Student: What surface does this minibinder cover on its target, the ribonucleotide ABC transporter ATP-binding protein from Alphaproteobacteria?

Target: MRLWDGIGFLFQGGALFDSLNIRDNVTFETKKLSKKDKNDLAGAKLNSVGLSPRILDLYPSELSGGMQKRVALARAICSTPSILFLDEPTTGLDPIMANVINELIIKIQEELGATTITITHDMISAEKIAKEVAMIYQGKIKWYGSKDEMRNSDNPYLKQFINGLTTGPIEV

Starting binder: DKEELLRQLSRYEKIMDALIDYFGGDDDDDDDDDDDHDDEIVFVFPPNISSDEILEFAQKLKEVLSAMKEEVESQ

Folding the sequences together gives this model.
């Protein structure tokens, strides 16, 4: 019914609702479910992101940052969306948890078959999860191509960004 | 907080505008934005998605983001 039905979102910061338990966070976008059905659905989605259903009655403040990110992923996929929009899914995580999140994203993409758009500044994550890449600078696409073309591109914006160069067309 | 969410939604709208301009072939808007967004990488991960499908997705996502922004502002 709402315009964004069929789209799963992970916003920057992974902002879970502090006033809701994990069950109600994960099933936030679902409609007309009994408590039992919410428990079953949220439990299944938590399992899909590697979390125990035992946390269903906990609140976000009781979870680690890595757990909160996984719960936010479970919320994003709860409705089995056809489009998944992920904003900086690994930002603020230590390298081990960032890799766990990247592997979960890949698994979810494969199992769900959803079109995924991810915003990231993390080139390690980009190379792990991307198939097509667009580079935006100052509100415009400066480069678009496949992940495989990305490393061999002659595009000066992309080369400067990927290699961390202090000189080039991107102003520092 | 409400203002941070609105800022994020506006940022996402500008990203969709960039995709729409690129895949829609409209270069009329190639310089004029008061653009506070510097370095972004946007990934499109479609199984076998075409340029026309990317345009359709970006247009739909922009419409959705605009509606979400209006809902947040009304609260």

Tutor: A largely hydrophobic stretch of strands and loops. The binder's first helix lies over target F11, D87 and I141, its strand near V133, and its second helix over W4 and I7. All structures and binding outcomes here are computed, not measured in a lab.

Student: Binder L9 rests on target F11, while E40 grazes target H121 and P47 grazes T115. Would L9Q+E40Q+P47V bind less well than the start?

Tutor: Yes, less well, by prediction. Q40 gains a hydrogen bond with target H121, but Q9 loses F11. No single mutation can be blamed.

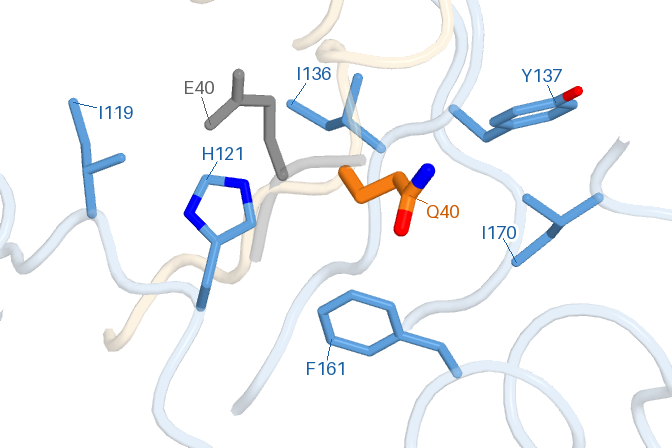
E40Q near target H121 and F161, with the old side chain gray, the new one orange and target residues blue. Each close-up shows one of several predicted models, with close polar atoms joined by dashes; the description keeps to bonds found in a majority of the models.

Student: L19 only brushes target I141. If we make L19V, do we lose affinity?

Tutor: No, predicted affinity is kept. Valine brushes I141 too, so probably little changes. We keep the start.

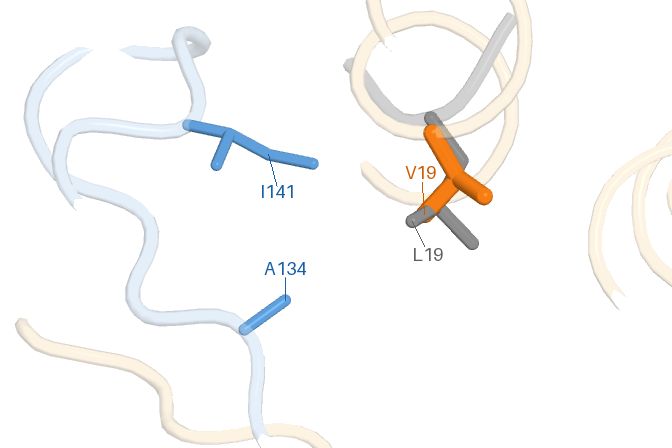
L19V with target A134 and I141.

Student: Y12 sits against target F11, F85 and I119 and hydrogen-bonds to D87 and Q12's backbone. K60 skims target L3 and I7; M68 covers W4, F9 and F11. Does Y12N+K60W+M68W make a weaker binder?

Tutor: Yes, far weaker in the prediction, with no reliable bound arrangement. Losing the well-connected tyrosine may matter, as may crowding by the tryptophans.

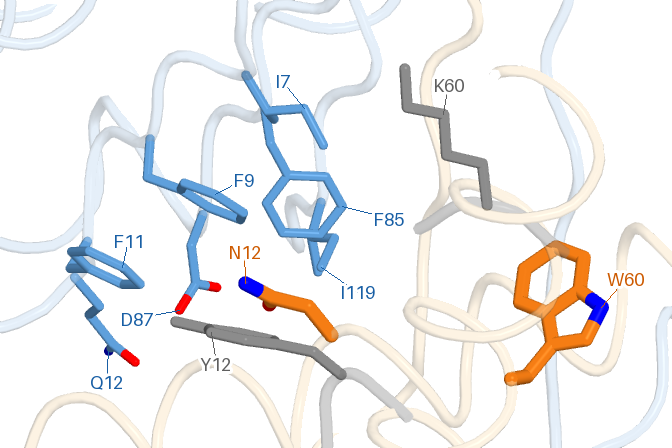
Y12N and K60W with target I7, F11, F85 and D87.

Student: A18 meets target I136, K140 and I141, Y22 meets I141 and Y144, and F43 meets V133. Is the interaction likely to be reinforced by A18T+Y22M+F43M?

Tutor: No, it is predicted to be undermined. Yet T18 and M43 hydrogen-bond to the backbones of target G139 and A134 respectively, and M22 keeps both partners. The contacts don't explain the decline.

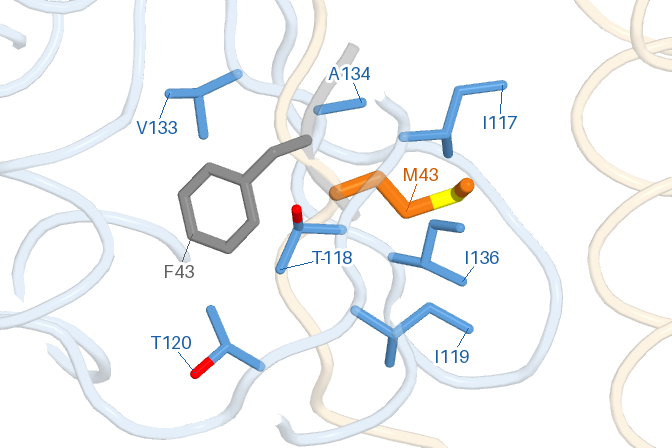
F43M with target V133, A134 and I136.

Student: V42 leans on target I136, and V44 is just within reach of T116 and E132. What would you expect from V42A+V44A?

Tutor: Expect roughly unchanged binding, so we keep the start. The alanines form backbone hydrogen bonds with target T120 and T118. Such strand pairing needs no large side chain, which may explain the tolerance.

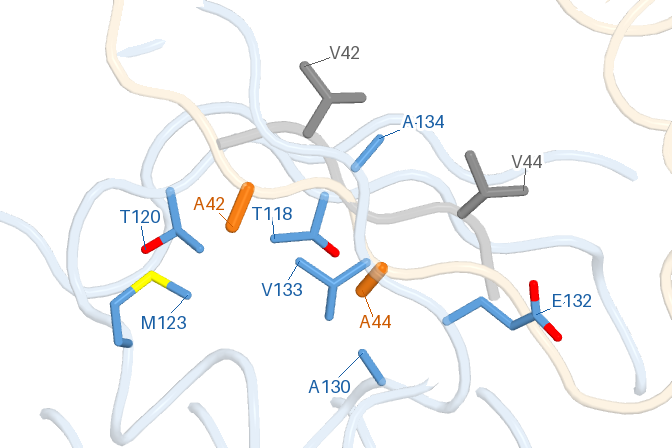
V42A and V44A with target T118, T120 and V133.

Student: Returning to L9 on target F11 and F43 on V133, is L9N+F43V better, worse or the same?

Tutor: The same, as modelled. V43 pairs with target A134's backbone, while the second helix sheds some contacts. N9 loses F11, so that contact seems dispensable.

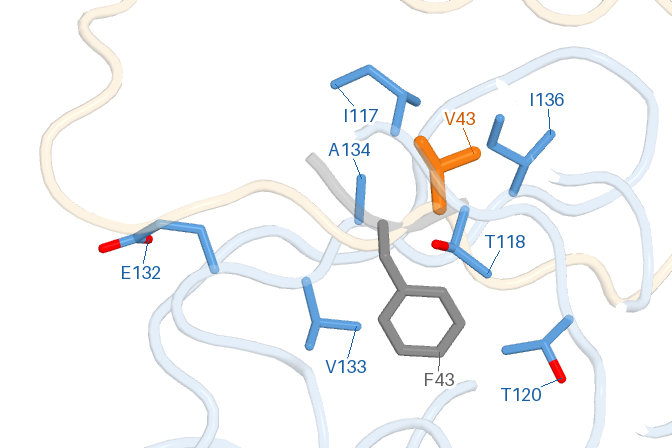
F43V with target V133 and A134.

Student: I15 contacts target I119 and I136; D38 has no stable partner. Would I15Y+D38M bind less well than the best design so far?

Tutor: No, about as well, by prediction. Y15 keeps both isoleucines, suggesting room for a ring, and M38 merely grazes target Y137 and Q138. Neither is retained.

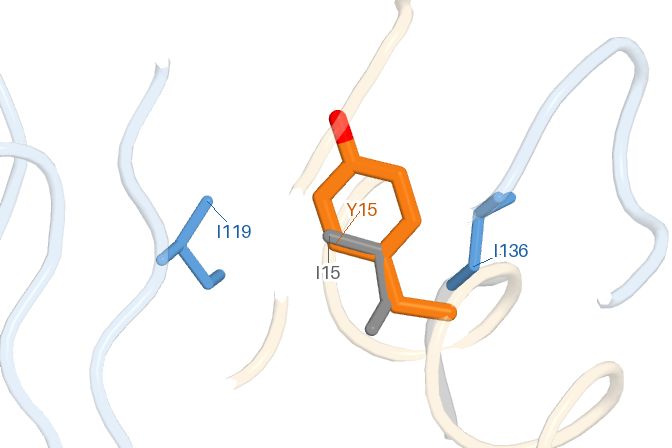
I15Y with target I119 and I136.

Student: R11 forms a salt bridge with target D87, A18 sits by I136 and I141, and F43 by V133. Do we lose affinity with R11E+A18K+F43R?

Tutor: Yes, predicted affinity falls sharply, and no dependable complex emerges. Glutamate could repel D87, and the other mutations put charges against hydrophobic surface. Any of them might be responsible.

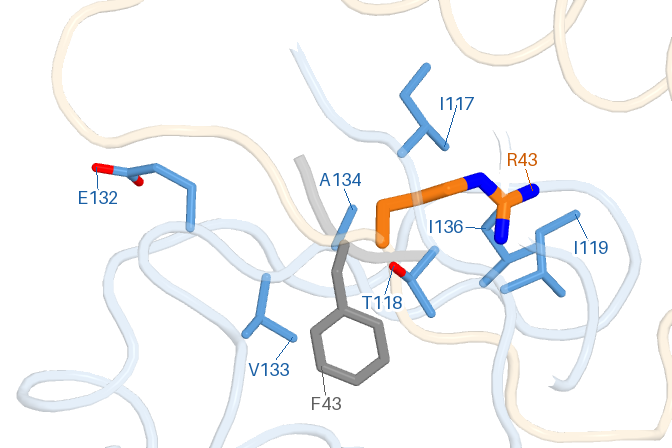
F43R with target I117, V133 and I136.

Student: D35 has no steady contact, E40 skims target H121 and I136, and L65 skims F9. Does D35E+E40D+L65Q weaken the binder?

Tutor: Yes, it is computed to be weaker. D40 reaches target F161, but Q65 leaves F9, and contacts with target F11 and L3 thin out. Perhaps polar glutamine supports the helices less well.

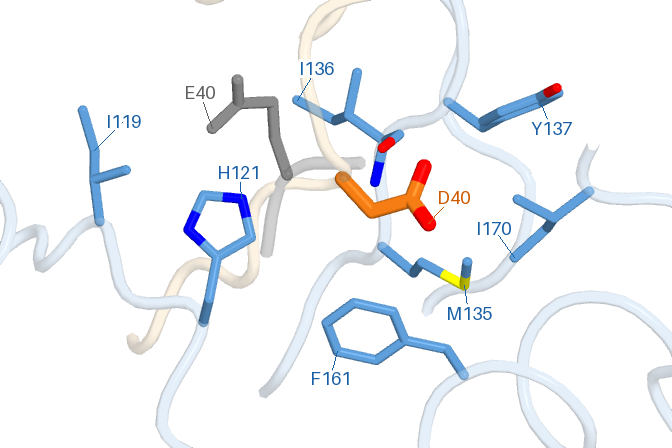
E40D with target H121, I136 and F161.

Student: P46, ending the strand, lightly touches target T115 and E132. Is P46K likely to reinforce the interaction?

Tutor: Yes, the prediction is reinforced, making this the best design so far. K46 only brushes target A114, T116 and K131, but V42 gains M123 and V133, and F43 gains I136. Removing proline's backbone constraint may let the strand settle.

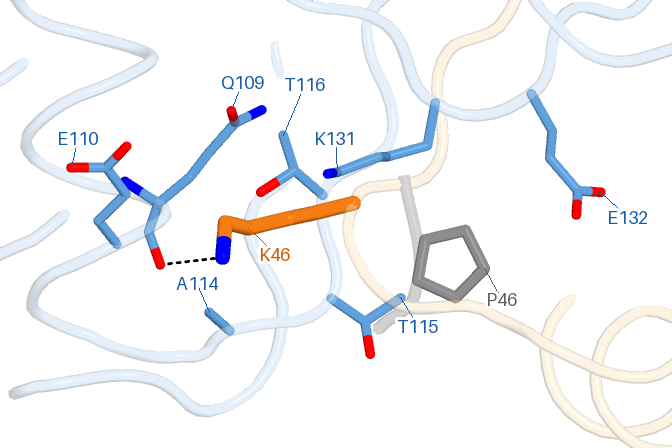
P46K with target A114, T116 and K131.

Student: On that design, F23 touches target Y144, and F43 lies on I117, I119, A134 and I136, pairing with A134's backbone. What would you expect from F23I+F43R?

Tutor: Expect weaker binding. I23 loses Y144, and R43 only grazes target T118 and V133. Both designs containing R43 decline, suggesting charge suits this patch poorly, though neither isolates it.

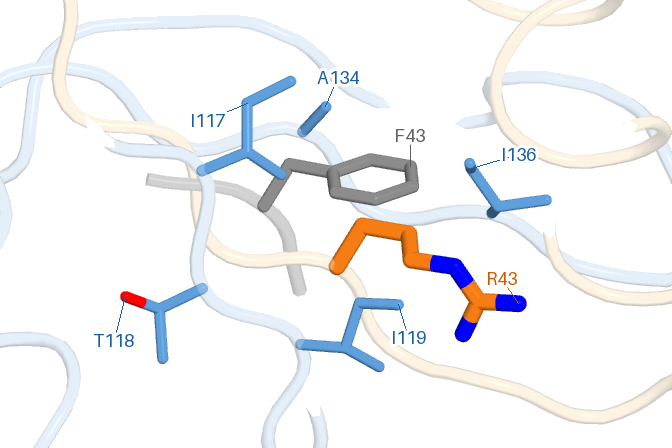
F43R with target I117, I119, A134 and I136.

Student: Y12 still lies among target F11, Q12, F85, D87 and I119, and M16 brushes F85. Is Y12H+M16F better, worse or the same?

Tutor: Worse, as predicted. F16 settles on target F85 and I117, and H12 still bonds to D87, but it loses I119 and Q12. Tyrosine's longer reach may be needed.

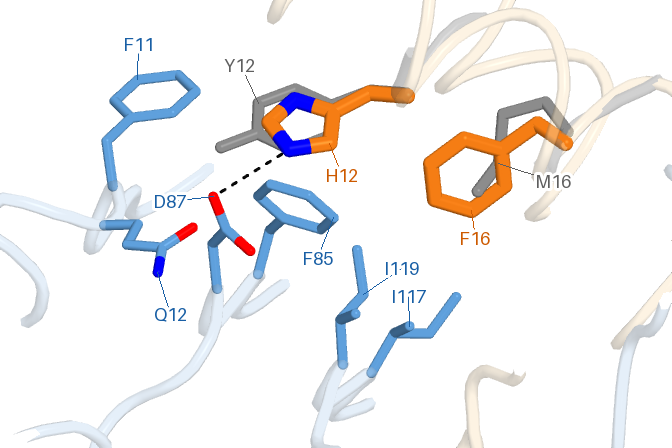
Y12H and M16F with target F11, F85, D87 and I117.

Student: Y22 covers target I141 and Y144, and I54 also meets Y144. Would Y22S+I54V bind less well?

Tutor: Yes, less well in the model. S22 keeps only I141, and V54 hardly reaches Y144. The smaller side chains probably leave that ring poorly covered.

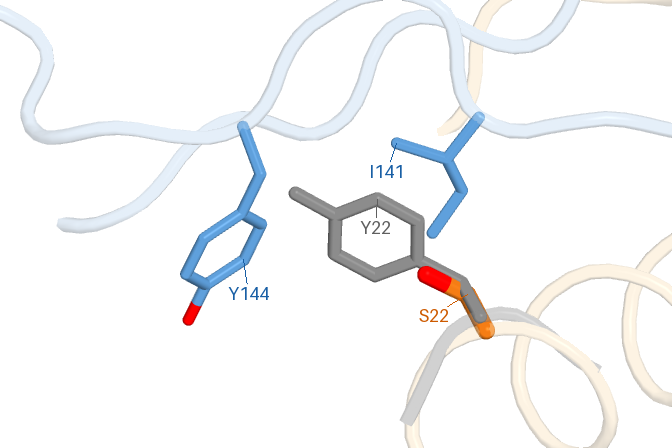
Y22S with target I141 and Y144.

Student: L19 now rests on target I141, F43 on the I117 and I136 patch, and V44 on T118, I129 and A130. Does L19M+F43A+V44L lose affinity?

Tutor: No, predicted affinity rises, and this becomes the best design so far. M19 and L44 contact target I117. A43 pairs with T118's backbone and touches A130, while L44 pairs with K131 and E132. The strand appears to shift register, perhaps fitting better, but credit belongs to the set.

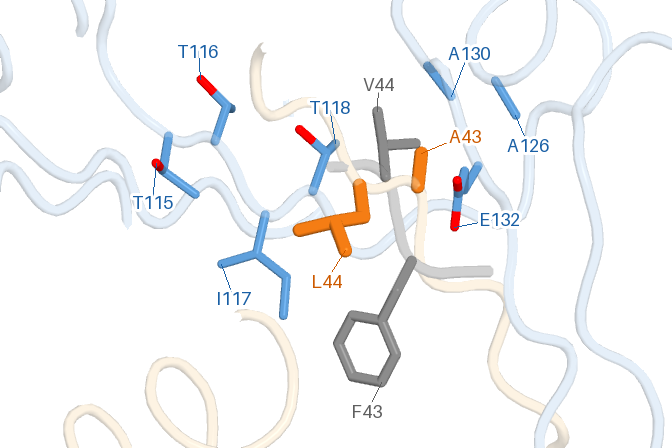
V44L and F43A with target I117, T118, A130 and E132.

Student: D34, in the acidic loop, has no lasting target contact. Does D34E make a weaker binder?

Tutor: Not weaker, just equivalent by prediction. Glutamate keeps the charge and finds no partner either. It is not carried forward.

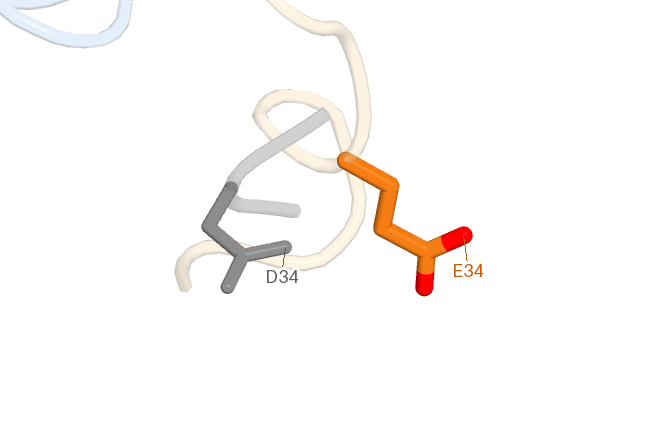
D34E, with the old binder laid onto the new pose and no target residue close enough to draw.

Student: I41 pairs with target T120's backbone and contacts M123, M135 and F161. Is I41M likely to reinforce the interaction?

Tutor: No, it is predicted to stay much as is. Methionine keeps those contacts and adds target V133, so either hydrophobic chain seems adequate. I41 stays.

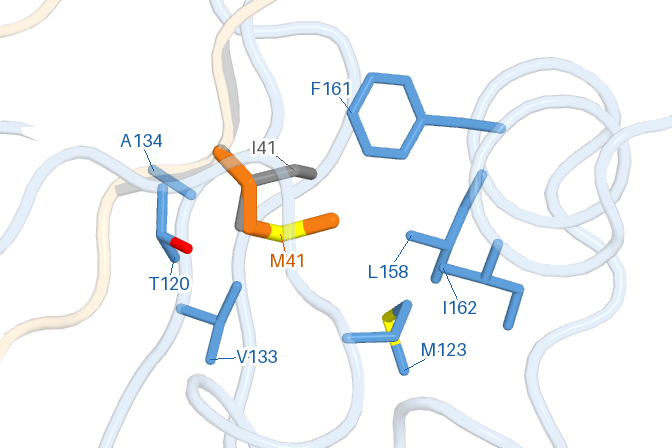
I41M with target T120, M123, V133 and F161.

Student: D39 lies against target Y137 and F161, while F45 touches Q109 and pairs with T116's backbone. What would you expect from D39V+F45G?

Tutor: Expect stronger binding; both are kept. V39 nestles against target M135, F161 and I170, with a backbone hydrogen bond to H121, and G45 preserves the T116 pairing. Valine plausibly suits that greasy patch better than aspartate, though the mutations are not separated.

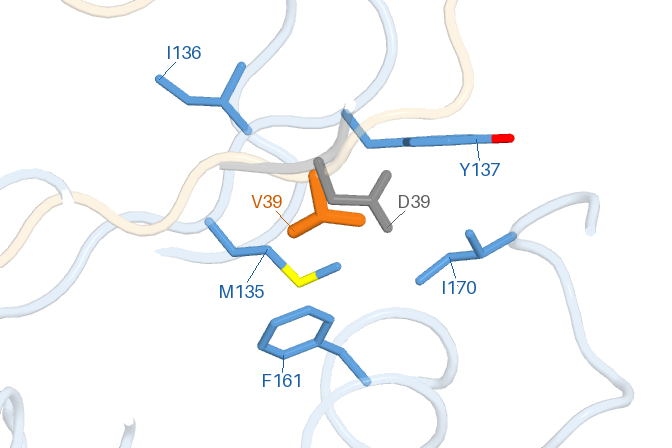
D39V with target M135, F161 and I170.

Student: Which design is best overall?

Tutor: That one, carrying L19M+D39V+F43A+V44L+F45G+P46K. It is predicted to bind far better than the start, with a confidently modelled interface.

Final binder: DKEELLRQLSRYEKIMDAMIDYFGGDDDDDDDDDDDHDVEIVALGKPNISSDEILEFAQKLKEVLSAMKEEVESQ

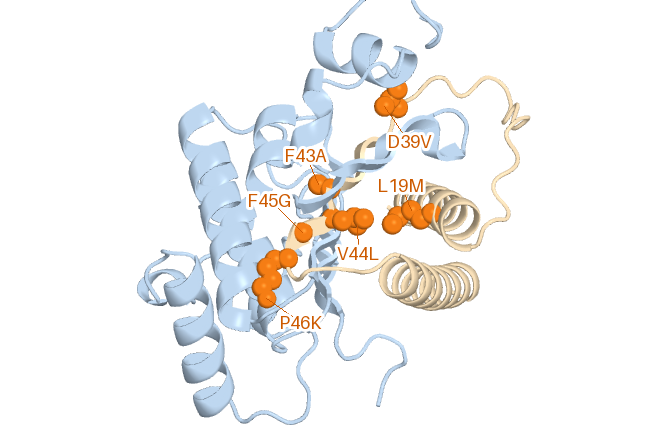
The final complex, target pale blue and binder pale orange, with side chains that differ from the start as orange spheres.

Student: So what does this target want?

Tutor: The predictions favor a strand at binder positions 40 to 45 that pairs with target backbone on both sides, T116 to T120 and K131 to I136. They favor hydrophobic side chains at 39, 41 and 44, accept small ones at 43 and 45, and prefer lysine to proline at 46.

On the helices, they favor keeping binder R11 and Y12 at target D87, a hydrophobic residue at 15, and Y22, F23 and I54 around target Y144. Binder F57, L61, V64 and M68 supply hydrophobic cover for target W4, I7, F9 and I83.

Avoid arginine at 43, reversing the charge at 11, replacing Y12, and shrinking the side chains around target Y144, though these cautions all come from combined mutations.